# Tuning an antibody Fv against a Paenibacillus protein

The target was a UvrD-like helicase C-terminal domain-containing protein from Paenibacillus.

Target sequence: MALESPNEFIVLDTFFVQGRGFVFCTTLPEEYEGKISVYNELVFDNHEKYTVIAIERARSSIGLSRNIGILIRGDLKQDKSFYYKKKFKII

Starting Fv, with heavy (HC) and light (LC) chains each numbered sequentially: VH: DVKLVESGGGLVKLGGSLKLSCAASGFTFSSYDMSWVRQTPEKRLELVAVILADEIYEYYPDTVKGRFTISRDNAQNTLYLQMSSLKSEDTALYYCARSHEESPSAFAYWGQGTTLTVSS VL: DVVMTQTPLSLPVSLGDQASISCRSSQSLLSFSGNNRLHWYLQKPGQSPKLLIYKVSDRASGVPDRFSGSGSGTDFTLKISRVEAEDLGVYFCSQSLFYSSTFGGGTKLEIK

Predicted starting complex, target first:
């Protein structure tokens, strides 16, 4: 089983949270050592960019879940289903 | 047993700075998100800052963003809040809080609080 | 920001009464994980807040089963089936989506 790049994220699902906006669900890479800050950019392989507004973790304990939701600014440029398994980096 | 003890509060002039500390014990500190929550003289509760266990993310409401910095020392089991450019509306009782295991920012444990008074 | 509105502001009761406190949010509290991020706290006089209920209806450790929470989306309720003297104090609801917690203004439960 190949490990993902430490800075490479994969979309596992996409939600609309009423009153907040669109959320990309992903798993934090196992060796990720960076920070995620408001106004960082998600950059997809097709060069689409989204601005980070917030994140949320499914659980509070690090060892229990690496699943995170990333709230982005604005609307999606594609249908939600387009993003399944698409890769992005956070810069 | 989980124990959180805040310290460092006091009387500070407008525009001043102060650093709060929270000593944690009775749990694996590095495994939990930590927060500062304040209670105003009018008894309203307000989130001040959150820092995740692995430090990948911090949250600040707009009222304190750019003036306050949350940090943690996982080796010393200590949470910090560095405050600067203090305003009268920052006068409050400041609590250290630990998240619940199963729900982010459900504040399962609170300290006794430390009081900040900002005077002109 | 998500505004949390509690009613009533003051709730006078007799011991043994049922009490009901309403909390409404300006936006849905449903998270990407499928649960509503709505929590209840009790602050007794001179004490720090104590978590009673998290995720709408889950009781925190040591909280008696006379406390129950319900609701979804934007409308939530805390019920106390038989008020005891130790239940008196101020109740706060809170939302915690995206770590951006906001609190209701509080409901004071007091003896008539």
């Amino acid at each position: 089983m190949a490990l993902e790049s430490p800075n490479e994220f994969i979309v596992l699902d996409t939600f609309f949270v009423q009153g907040r906006g669109f959320v990309f669900c992903t798993t934090l890479p196992e060796e990720y050592e960076g920070k995620i800050s408001v106004y960082n950019e998600l950059v997809f392989d097709n060069h689409e960019k989204y601005t980070v507004i917030a994140i949320e973790r499914a659980r509070s304990s690090i060892g229990l879940s690496r699943n995170i939701g990333i709230l982005i600014r604005g609307d999606l440029k594609q249908d939600k289903s387009f993003y399944y398994k698409k890769k992005f980096k956070i810069i | 047993d989980v124990k959180l003890v805040e310290s460092g509060g006091g009387l500070v002039k407008l525009g001043g700075s102060l650093k709060l500390s929270c000593a944690a014990s009775g749990f694996t500190f590095s495994s939990y998100d930590m927060s500062w929550v304040r209670q105003t003289p009018e008894k309203r509760l307000e989130l001040v800052a959150v820092i995740l266990a692995d430090e990948i993310y911090e949250y600040y409401p707009d009222t304190v963003k750019g003036r306050f910095t949350i940090s943690r020392d996982n080796a010393q089991n200590t949470l910090y809040l560095q405050m600067s450019s203090l305003k009268s509306e920052d006068t409050a009782l400041y609590y250290c809080a630990r998240s619940h295991e199963e729900s982010p920012s459900a504040f399962a444990y609170w300290g006794q609080g430390t009081t900040l008074t900002v005077s002109s | 920001d998500v505004v949390m509105t509690q009613t009533p502001l003051s709730l006078p009761v007799s011991l043994g009464d049922q009490a009901s406190i309403s909390c409404r949010s300006s936006q849905s509290l449903l998270s990407f994980s499928g649960n509503n991020r709505l929590h209840w706290y009790l602050q007794k006089p001179g004490q720090s807040p104590k978590l009673l209920i998290y995720k709408v209806s889950d009781r925190a450790s040591g909280v008696p089963d006379r406390f129950s929470g319900s609701g979804s989306g934007t409308d939530f309720t805390l019920k106390i089936s038989r008020v005891e003297a130790e239940d008196l104090g101020v109740y706060f609801c809170s939302q915690s989506l995206f770590y951006s917690s906001t609190f209701g203004g509080g409901t004071k439960l007091e003896i008539k």

All structures and shifts in binding were computed, and none was checked by experiment.

## 1. HC p.Leu52Ser/p.Ile56Arg

HC p.Leu52Ser/p.Ile56Arg was computed to be strongly unfavorable, so the starting design remained the incumbent. HC Leu52 had rested against target Arg57, while HC Ile56 touched target Leu28 and Tyr32 and paired its backbone with Ile36. The mutant could not be placed reliably, leaving its contacts unknown. Making both hydrophobic side chains polar may have undermined this patch.

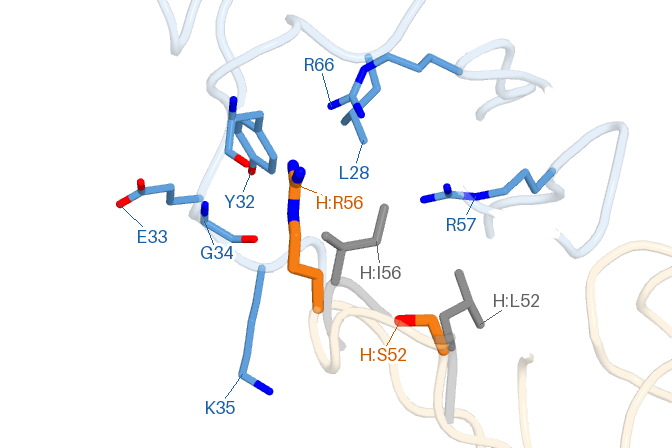
HC p.Leu52Ser/p.Ile56Arg overlaid on the earlier pose near target Leu28, Tyr32 and Arg57, with old side chains gray, new ones orange and target residues blue. In every panel, a dashed line is a polar contact in that particular model; the discussion ignores those that don't recur across predictions.

## 2. HC p.His100Asn/LC p.Tyr99Phe

HC p.His100Asn/LC p.Tyr99Phe was predicted to be neutral and was not kept. HC Asn100 preserved the backbone hydrogen bond to target Ser60. Lacking a hydroxyl, LC Phe99 lost the hydrogen bond to the backbone of target Arg57, but its ring lay against Ile55, Glu56 and Arg57. A new salt bridge from HC Asp33 to that arginine may have compensated.

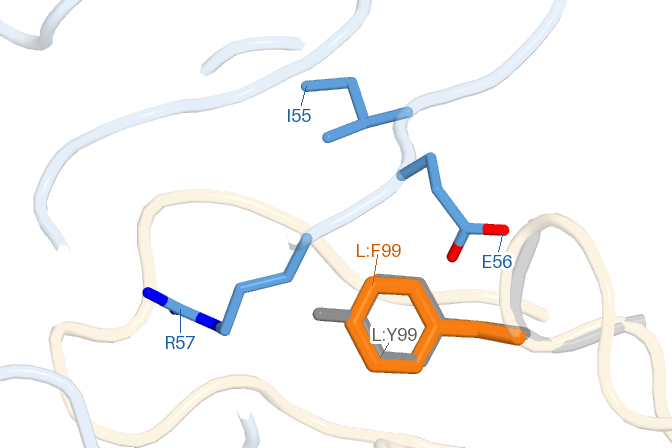
LC p.Tyr99Phe beside target Ile55, Glu56 and Arg57.

## 3. HC p.Asp54Ala/p.Ile56Met

Expected neither to help nor to hurt, HC p.Asp54Ala/p.Ile56Met left the incumbent in place. Alanine removed a salt bridge to target Arg57, but HC Asp33 formed one instead. HC Met56 kept the contact with target Leu28 and the backbone pairing with Ile36 while trading Tyr32 for Ile55, suggesting that another flexible hydrophobic residue could serve here.

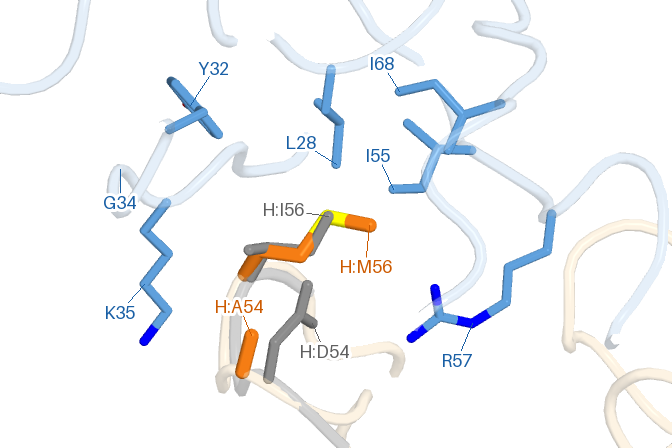
HC p.Asp54Ala/p.Ile56Met with target Leu28, Tyr32, Ile55 and Arg57.

## 4. HC p.Asp54Tyr/LC p.Ser96Leu

HC p.Asp54Tyr/LC p.Ser96Leu gave a poorer predicted binder and was dropped. HC Tyr54 found no lasting partner, and HC Asp33 again took over the salt bridge to target Arg57. LC Leu96, like the serine, only grazed target Glu56. Elsewhere, HC His100, HC Pro104 and LC Phe98 let go of target Ser60, Arg59 and Arg20, respectively, so the cost may have been indirect.

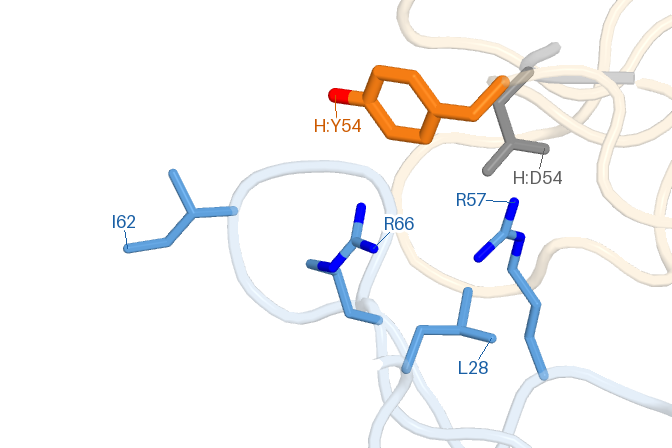
HC p.Asp54Tyr amid target Leu28, Arg57, Ile62 and Arg66.

## 5. LC p.Ser33Gln/p.Lys55Tyr

LC p.Ser33Gln/p.Lys55Tyr was predicted to stabilize the complex, and this mutant became the incumbent. Where serine had scarcely reached target Ala58, the longer LC Gln33 lay against Ala58 and Arg59 and hydrogen-bonded to the latter's backbone. LC Tyr55 also met Arg59, whereas the lysine had made no steady contact.

HC Glu102 and LC Asp58 gained salt bridges to that same arginine, although HC His100 lost its bond to target Ser60. Removing a positive charge and adding a ring plausibly made this region more hospitable to arginine, but neither change was tested alone.

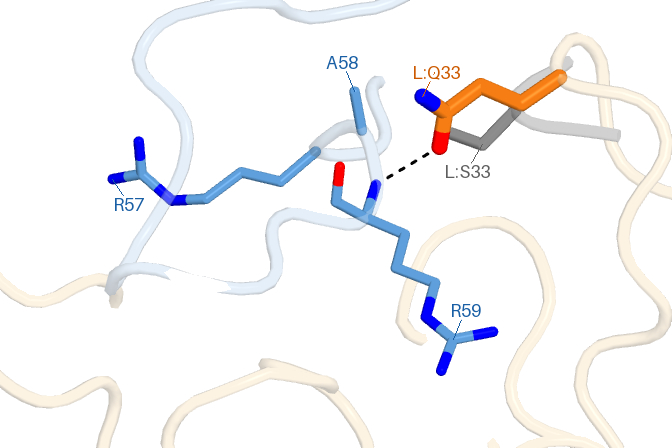
LC p.Ser33Gln alongside target Arg57, Ala58 and Arg59.

## 6. HC p.Asp54Tyr/LC p.Asn35Glu

HC p.Asp54Tyr/LC p.Asn35Glu was computed to be favorable, and both changes were carried forward. The contacts did not explain why. HC Tyr54 gave up the salt bridge to target Arg57 without finding another partner, and LC Glu35 only brushed target Arg59, as the asparagine had. Longer-range attraction to that arginine was one possibility. The same tyrosine had appeared in an unfavorable pair, so its own contribution remained unclear.

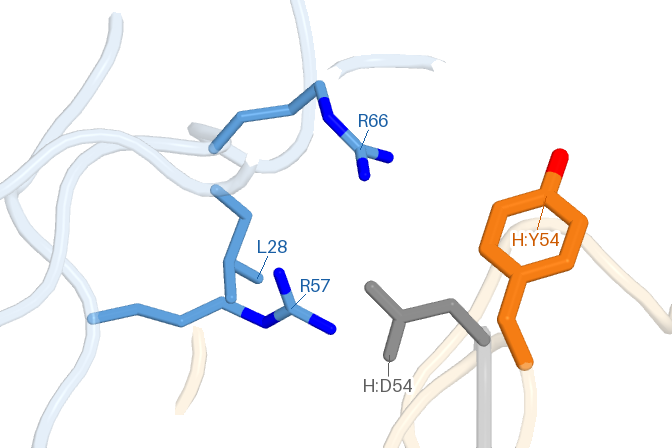
HC p.Asp54Tyr with target Leu28, Arg57 and Arg66.

## 7. LC p.Glu35Asp/p.Phe98Leu

The LC p.Glu35Asp/p.Phe98Leu mutant was expected to be a weaker binder and was set aside. The shorter LC Asp35 lost even the marginal contact with target Arg59. LC Leu98 kept the backbone hydrogen bond to target Glu56 and still met Arg20, Ala54 and Leu71, but no longer reached Val23 or Ile55. Both changes preserved general chemistry while sacrificing reach, which probably mattered.

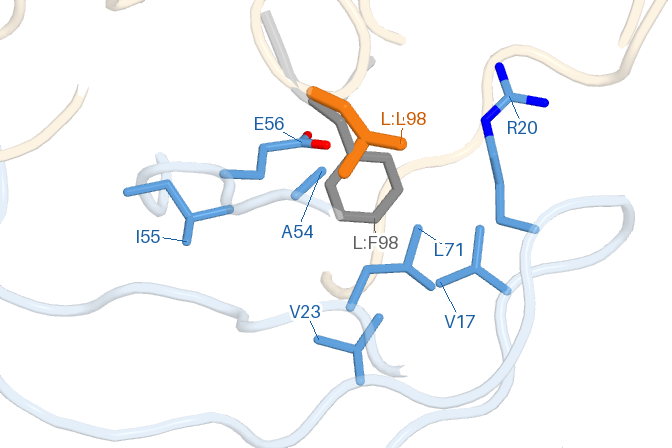
LC p.Phe98Leu among target Arg20, Val23, Ala54, Ile55, Glu56 and Leu71.

## 8. HC p.Asp33Gly/LC p.Leu97Phe

HC p.Asp33Gly/LC p.Leu97Phe was expected to hurt considerably, and the incumbent stood. LC Phe97 settled against target Val17 and Arg20, where leucine had made little contact. Glycine, however, erased the HC Asp33 salt bridge to target Arg57, which also lost its contacts with HC Leu52 and LC Arg37. With HC Asp54 already gone, leaving this arginine without an acidic partner was the likelier problem.

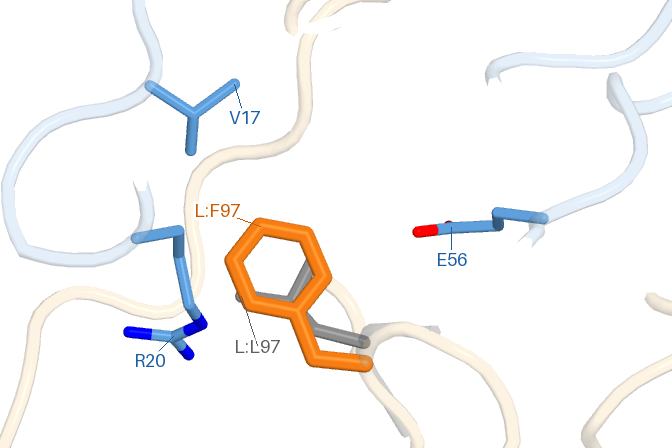
LC p.Leu97Phe next to target Val17, Arg20 and Glu56.

## 9. HC p.Pro104Gly/LC p.Leu29Val

HC p.Pro104Gly/LC p.Leu29Val produced a better predicted binder, which took over as incumbent. HC Pro104 had leaned on target Arg57, whereas glycine merely skimmed Leu64. LC position 29 made no steady contact before or after.

The new interactions lay elsewhere: HC Glu101 paired its backbone with target Leu64, and LC Glu35 formed a salt bridge with target Arg59. Replacing rigid proline with glycine may have let the third HC loop settle differently, though an indirect effect of the valine could not be excluded.

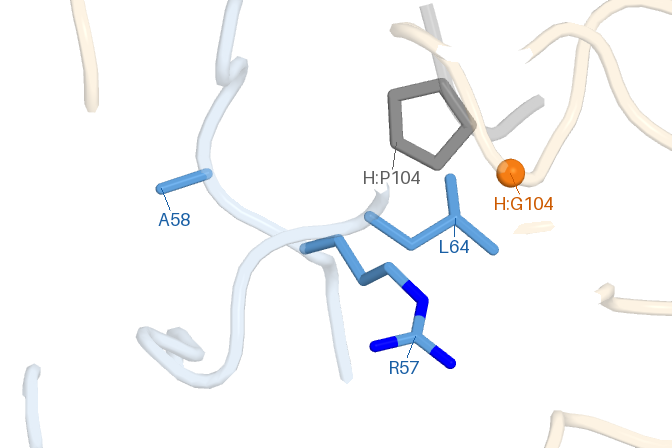
HC p.Pro104Gly near target Arg57, Ala58 and Leu64.

## 10. HC p.Asp33Tyr/p.Tyr57Arg

Predicted to destabilize the complex substantially, HC p.Asp33Tyr/p.Tyr57Arg was rejected. HC Tyr33 touched and hydrogen-bonded to target Arg57 but could not balance its charge, and the salt bridge passed to HC Glu55. HC Arg57 met target Ile36 and Ile55, where tyrosine had covered Ala54 and Ile55. Neighboring HC Ile56 lost its backbone pairing with target Ile36. Either the missing aspartate or the disturbed loop could have been responsible.

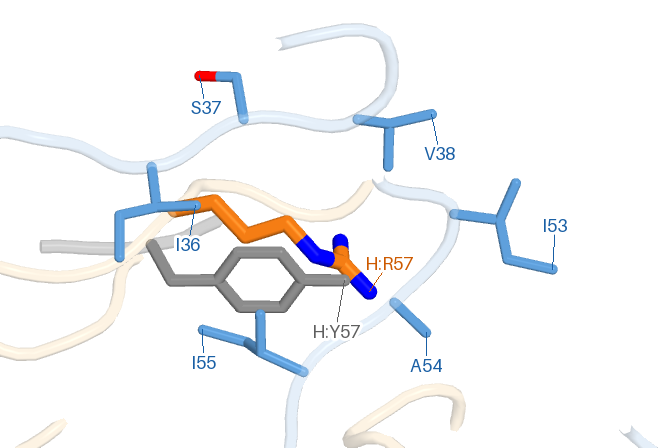
HC p.Tyr57Arg beside target Ile36, Ala54 and Ile55.

## 11. LC p.Glu35Gln/p.Phe98Tyr

LC p.Glu35Gln/p.Phe98Tyr yielded a far poorer predicted binder and went no further. Neutral LC Gln35 still lay against target Arg59, but without the salt bridge. LC Tyr98 retained much of the phenylalanine's footprint yet lost target Val17 and Val23. A hydroxyl may have fitted badly in this largely hydrophobic site, adding to the cost of the lost charge.

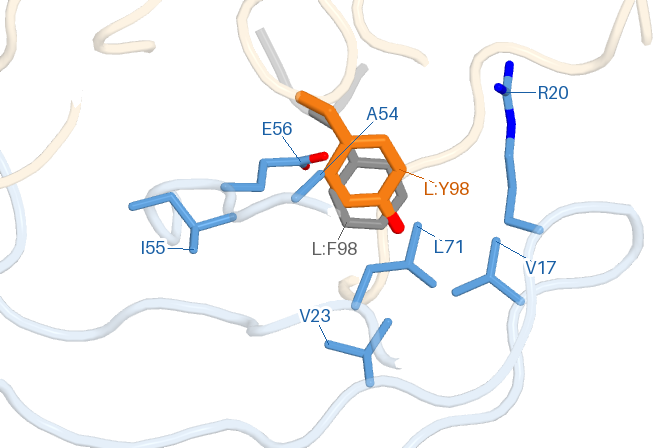
LC p.Phe98Tyr with target Val17, Arg20, Val23, Glu56 and Leu71.

## 12. HC p.Ile56Tyr/LC p.Phe98Lys

HC p.Ile56Tyr/LC p.Phe98Lys was computed to be highly unfavorable and was discarded. HC Tyr56 preserved the isoleucine's contacts and added target Ile68. LC Lys98 lost target Val17, Val23, Ile55 and Leu71 and brought a positive charge close to Arg20. Lost hydrophobic contact combined with repulsion made the lysine the more plausible cause.

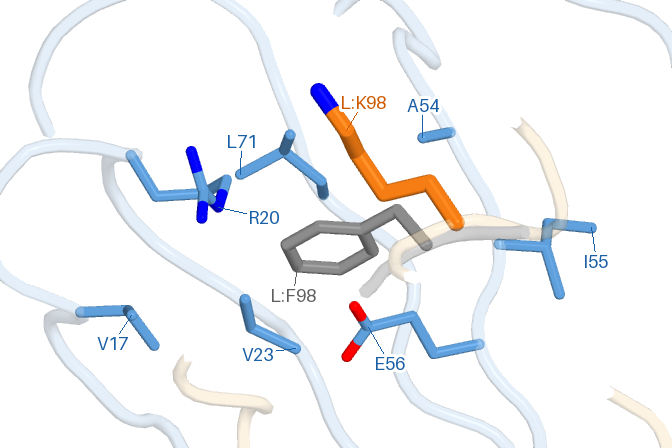
LC p.Phe98Lys amid target Val17, Arg20, Val23, Ile55 and Leu71.

## 13. HC p.Leu52Asn/p.Glu58Asp

HC p.Leu52Asn/p.Glu58Asp was expected to hurt, so neither change was retained. HC Asn52 lost the leucine's contact with target Arg57. HC Asp58 kept the salt bridge to target Lys35 but no longer lay along its side chain. Farther away, the backbone bond between HC Glu101 and target Leu64 disappeared. Together with the first mutant, this suggested that HC position 52 preferred a nonpolar surface against the arginine.

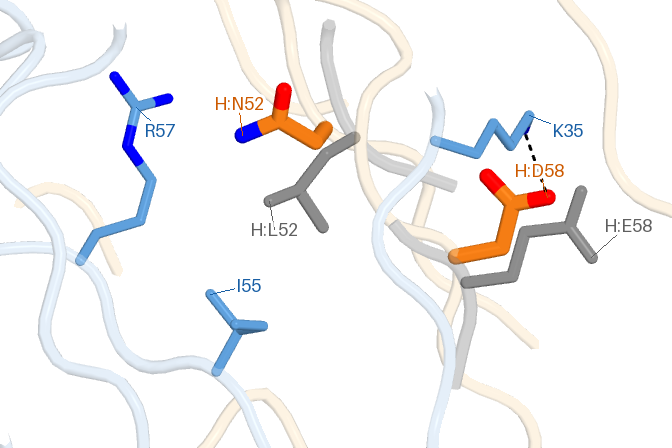
HC p.Leu52Asn/p.Glu58Asp near target Lys35, Ile55 and Arg57.

## 14. LC p.Glu35Thr/p.Leu97Ala

With LC p.Glu35Thr/p.Leu97Ala, the Fv was expected to be a weaker binder, and the incumbent held. LC Thr35 lost all steady contact with target Arg59, including the salt bridge, and LC Ala97 hardly reached target Arg20, against which leucine had rested. New contacts from LC Phe32 to target Glu56 and Ile68 apparently could not make up for the shorter side chains.

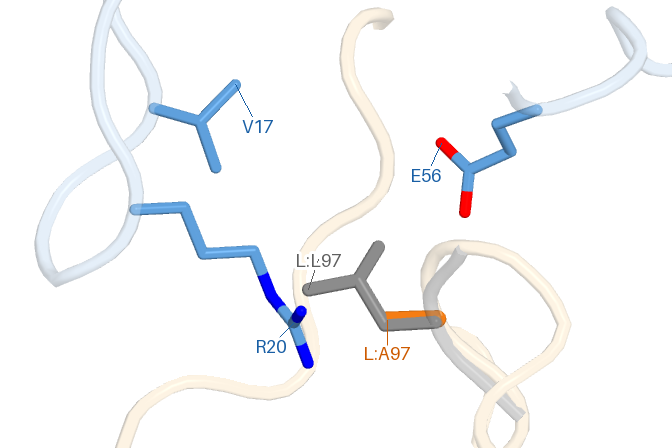
LC p.Leu97Ala alongside target Val17, Arg20 and Glu56.

## 15. HC p.Glu102Arg/p.Ser103Ile

HC p.Glu102Arg/p.Ser103Ile left predicted binding about the same and was not adopted. The charge reversal removed a salt bridge to target Arg59, and LC Asp58 lost its own as well. HC Arg102 instead ran along target Ser61, Ile62 and Gly63, perhaps offsetting those losses. HC position 103 only grazed target Leu64 with either side chain.

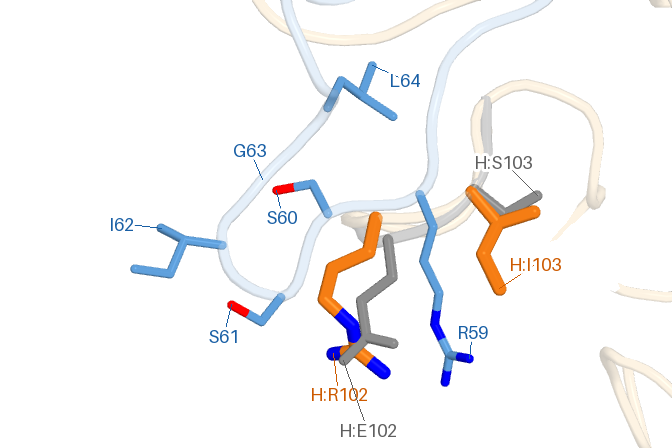
HC p.Glu102Arg/p.Ser103Ile with the target stretch from Arg59 to Leu64.

## 16. HC p.Glu58Leu/LC p.Ser31Asp

Computed to be roughly neutral, HC p.Glu58Leu/LC p.Ser31Asp did not displace the incumbent. HC Leu58 lost contact with target Lys35, but HC Glu55 picked up the salt bridge, suggesting that these acids could cover for each other. LC Asp31 put a negative charge near target Glu56, which serine had only brushed. Any repulsion seemed small or was balanced elsewhere.

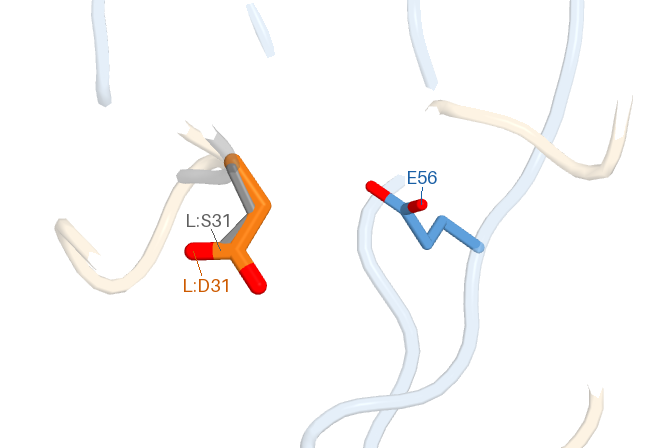
LC p.Ser31Asp next to target Glu56.

## 17. HC p.Ile56Leu/LC p.Leu30Val

HC p.Ile56Leu/LC p.Leu30Val gave a comparable predicted binder and was not carried forward. HC Leu56 kept target Leu28, Tyr32 and the backbone pairing, and added packing against Ile36 and Ile55. LC position 30 stayed at the fringe of target Val17. As with methionine, swapping one hydrophobic residue for another at HC position 56 appeared to be tolerated.

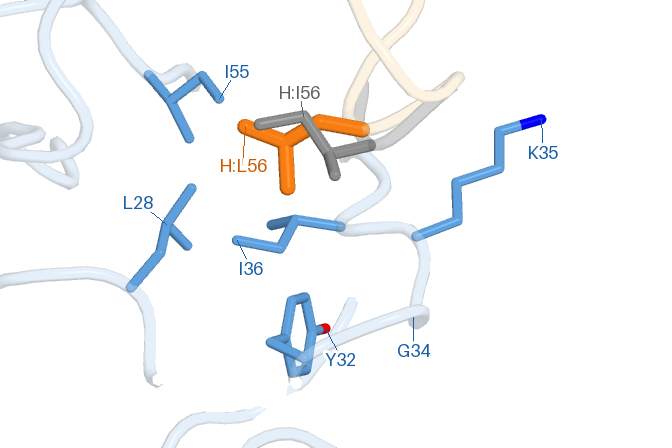
HC p.Ile56Leu among target Leu28, Tyr32, Ile36 and Ile55.

## The final design

Mutant 9 was the best overall and was expected to be a much stronger binder than the starting Fv. It carried HC p.Asp54Tyr/p.Pro104Gly and LC p.Leu29Val/p.Ser33Gln/p.Asn35Glu/p.Lys55Tyr, and its interface was modelled with confidence.

Final sequence: VH: DVKLVESGGGLVKLGGSLKLSCAASGFTFSSYDMSWVRQTPEKRLELVAVILAYEIYEYYPDTVKGRFTISRDNAQNTLYLQMSSLKSEDTALYYCARSHEESGSAFAYWGQGTTLTVSS VL: DVVMTQTPLSLPVSLGDQASISCRSSQSVLSFQGENRLHWYLQKPGQSPKLLIYYVSDRASGVPDRFSGSGSGTDFTLKISRVEAEDLGVYFCSQSLFYSSTFGGGTKLEIK

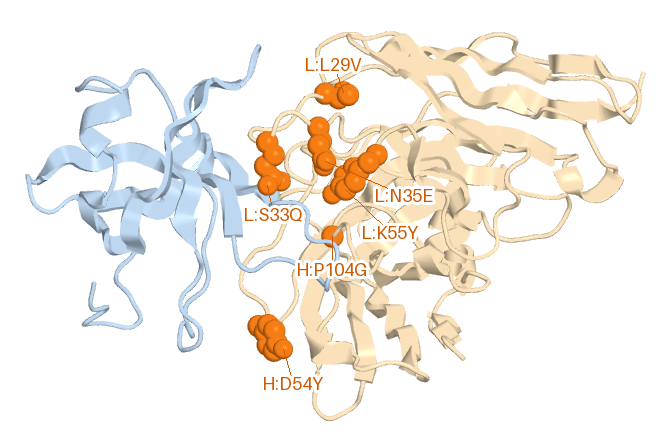
The final complex, with the target pale blue, the binder pale orange and side chains that differ from the start as orange spheres.

## What this target wants from a binder

Because changes came in pairs, preferences at single positions remained inferences. The predictions favored an aromatic core, with LC Phe98 against target Val17, Val23, Ile55 and Leu71, and the unvaried LC Phe32 against target Phe15 and Cys25. Alongside it, they accepted isoleucine, leucine or methionine at HC position 56, with its backbone paired to target Ile36.

They also favored giving target arginines both an acid and a surface to lie on. Target Arg57 had HC Asp33 and HC Leu52, while target Arg59 had LC Glu35 and LC Tyr55, with LC Gln33 holding its backbone. Flexibility at HC position 104 may have helped, whereas the acids at HC positions 54, 58 and 102 appeared replaceable.

The predictions disfavored mutants that shortened or neutralized LC Glu35, removed HC Asp33, made HC Leu52 polar, or replaced LC Phe98 with a smaller, hydroxylated or positively charged side chain.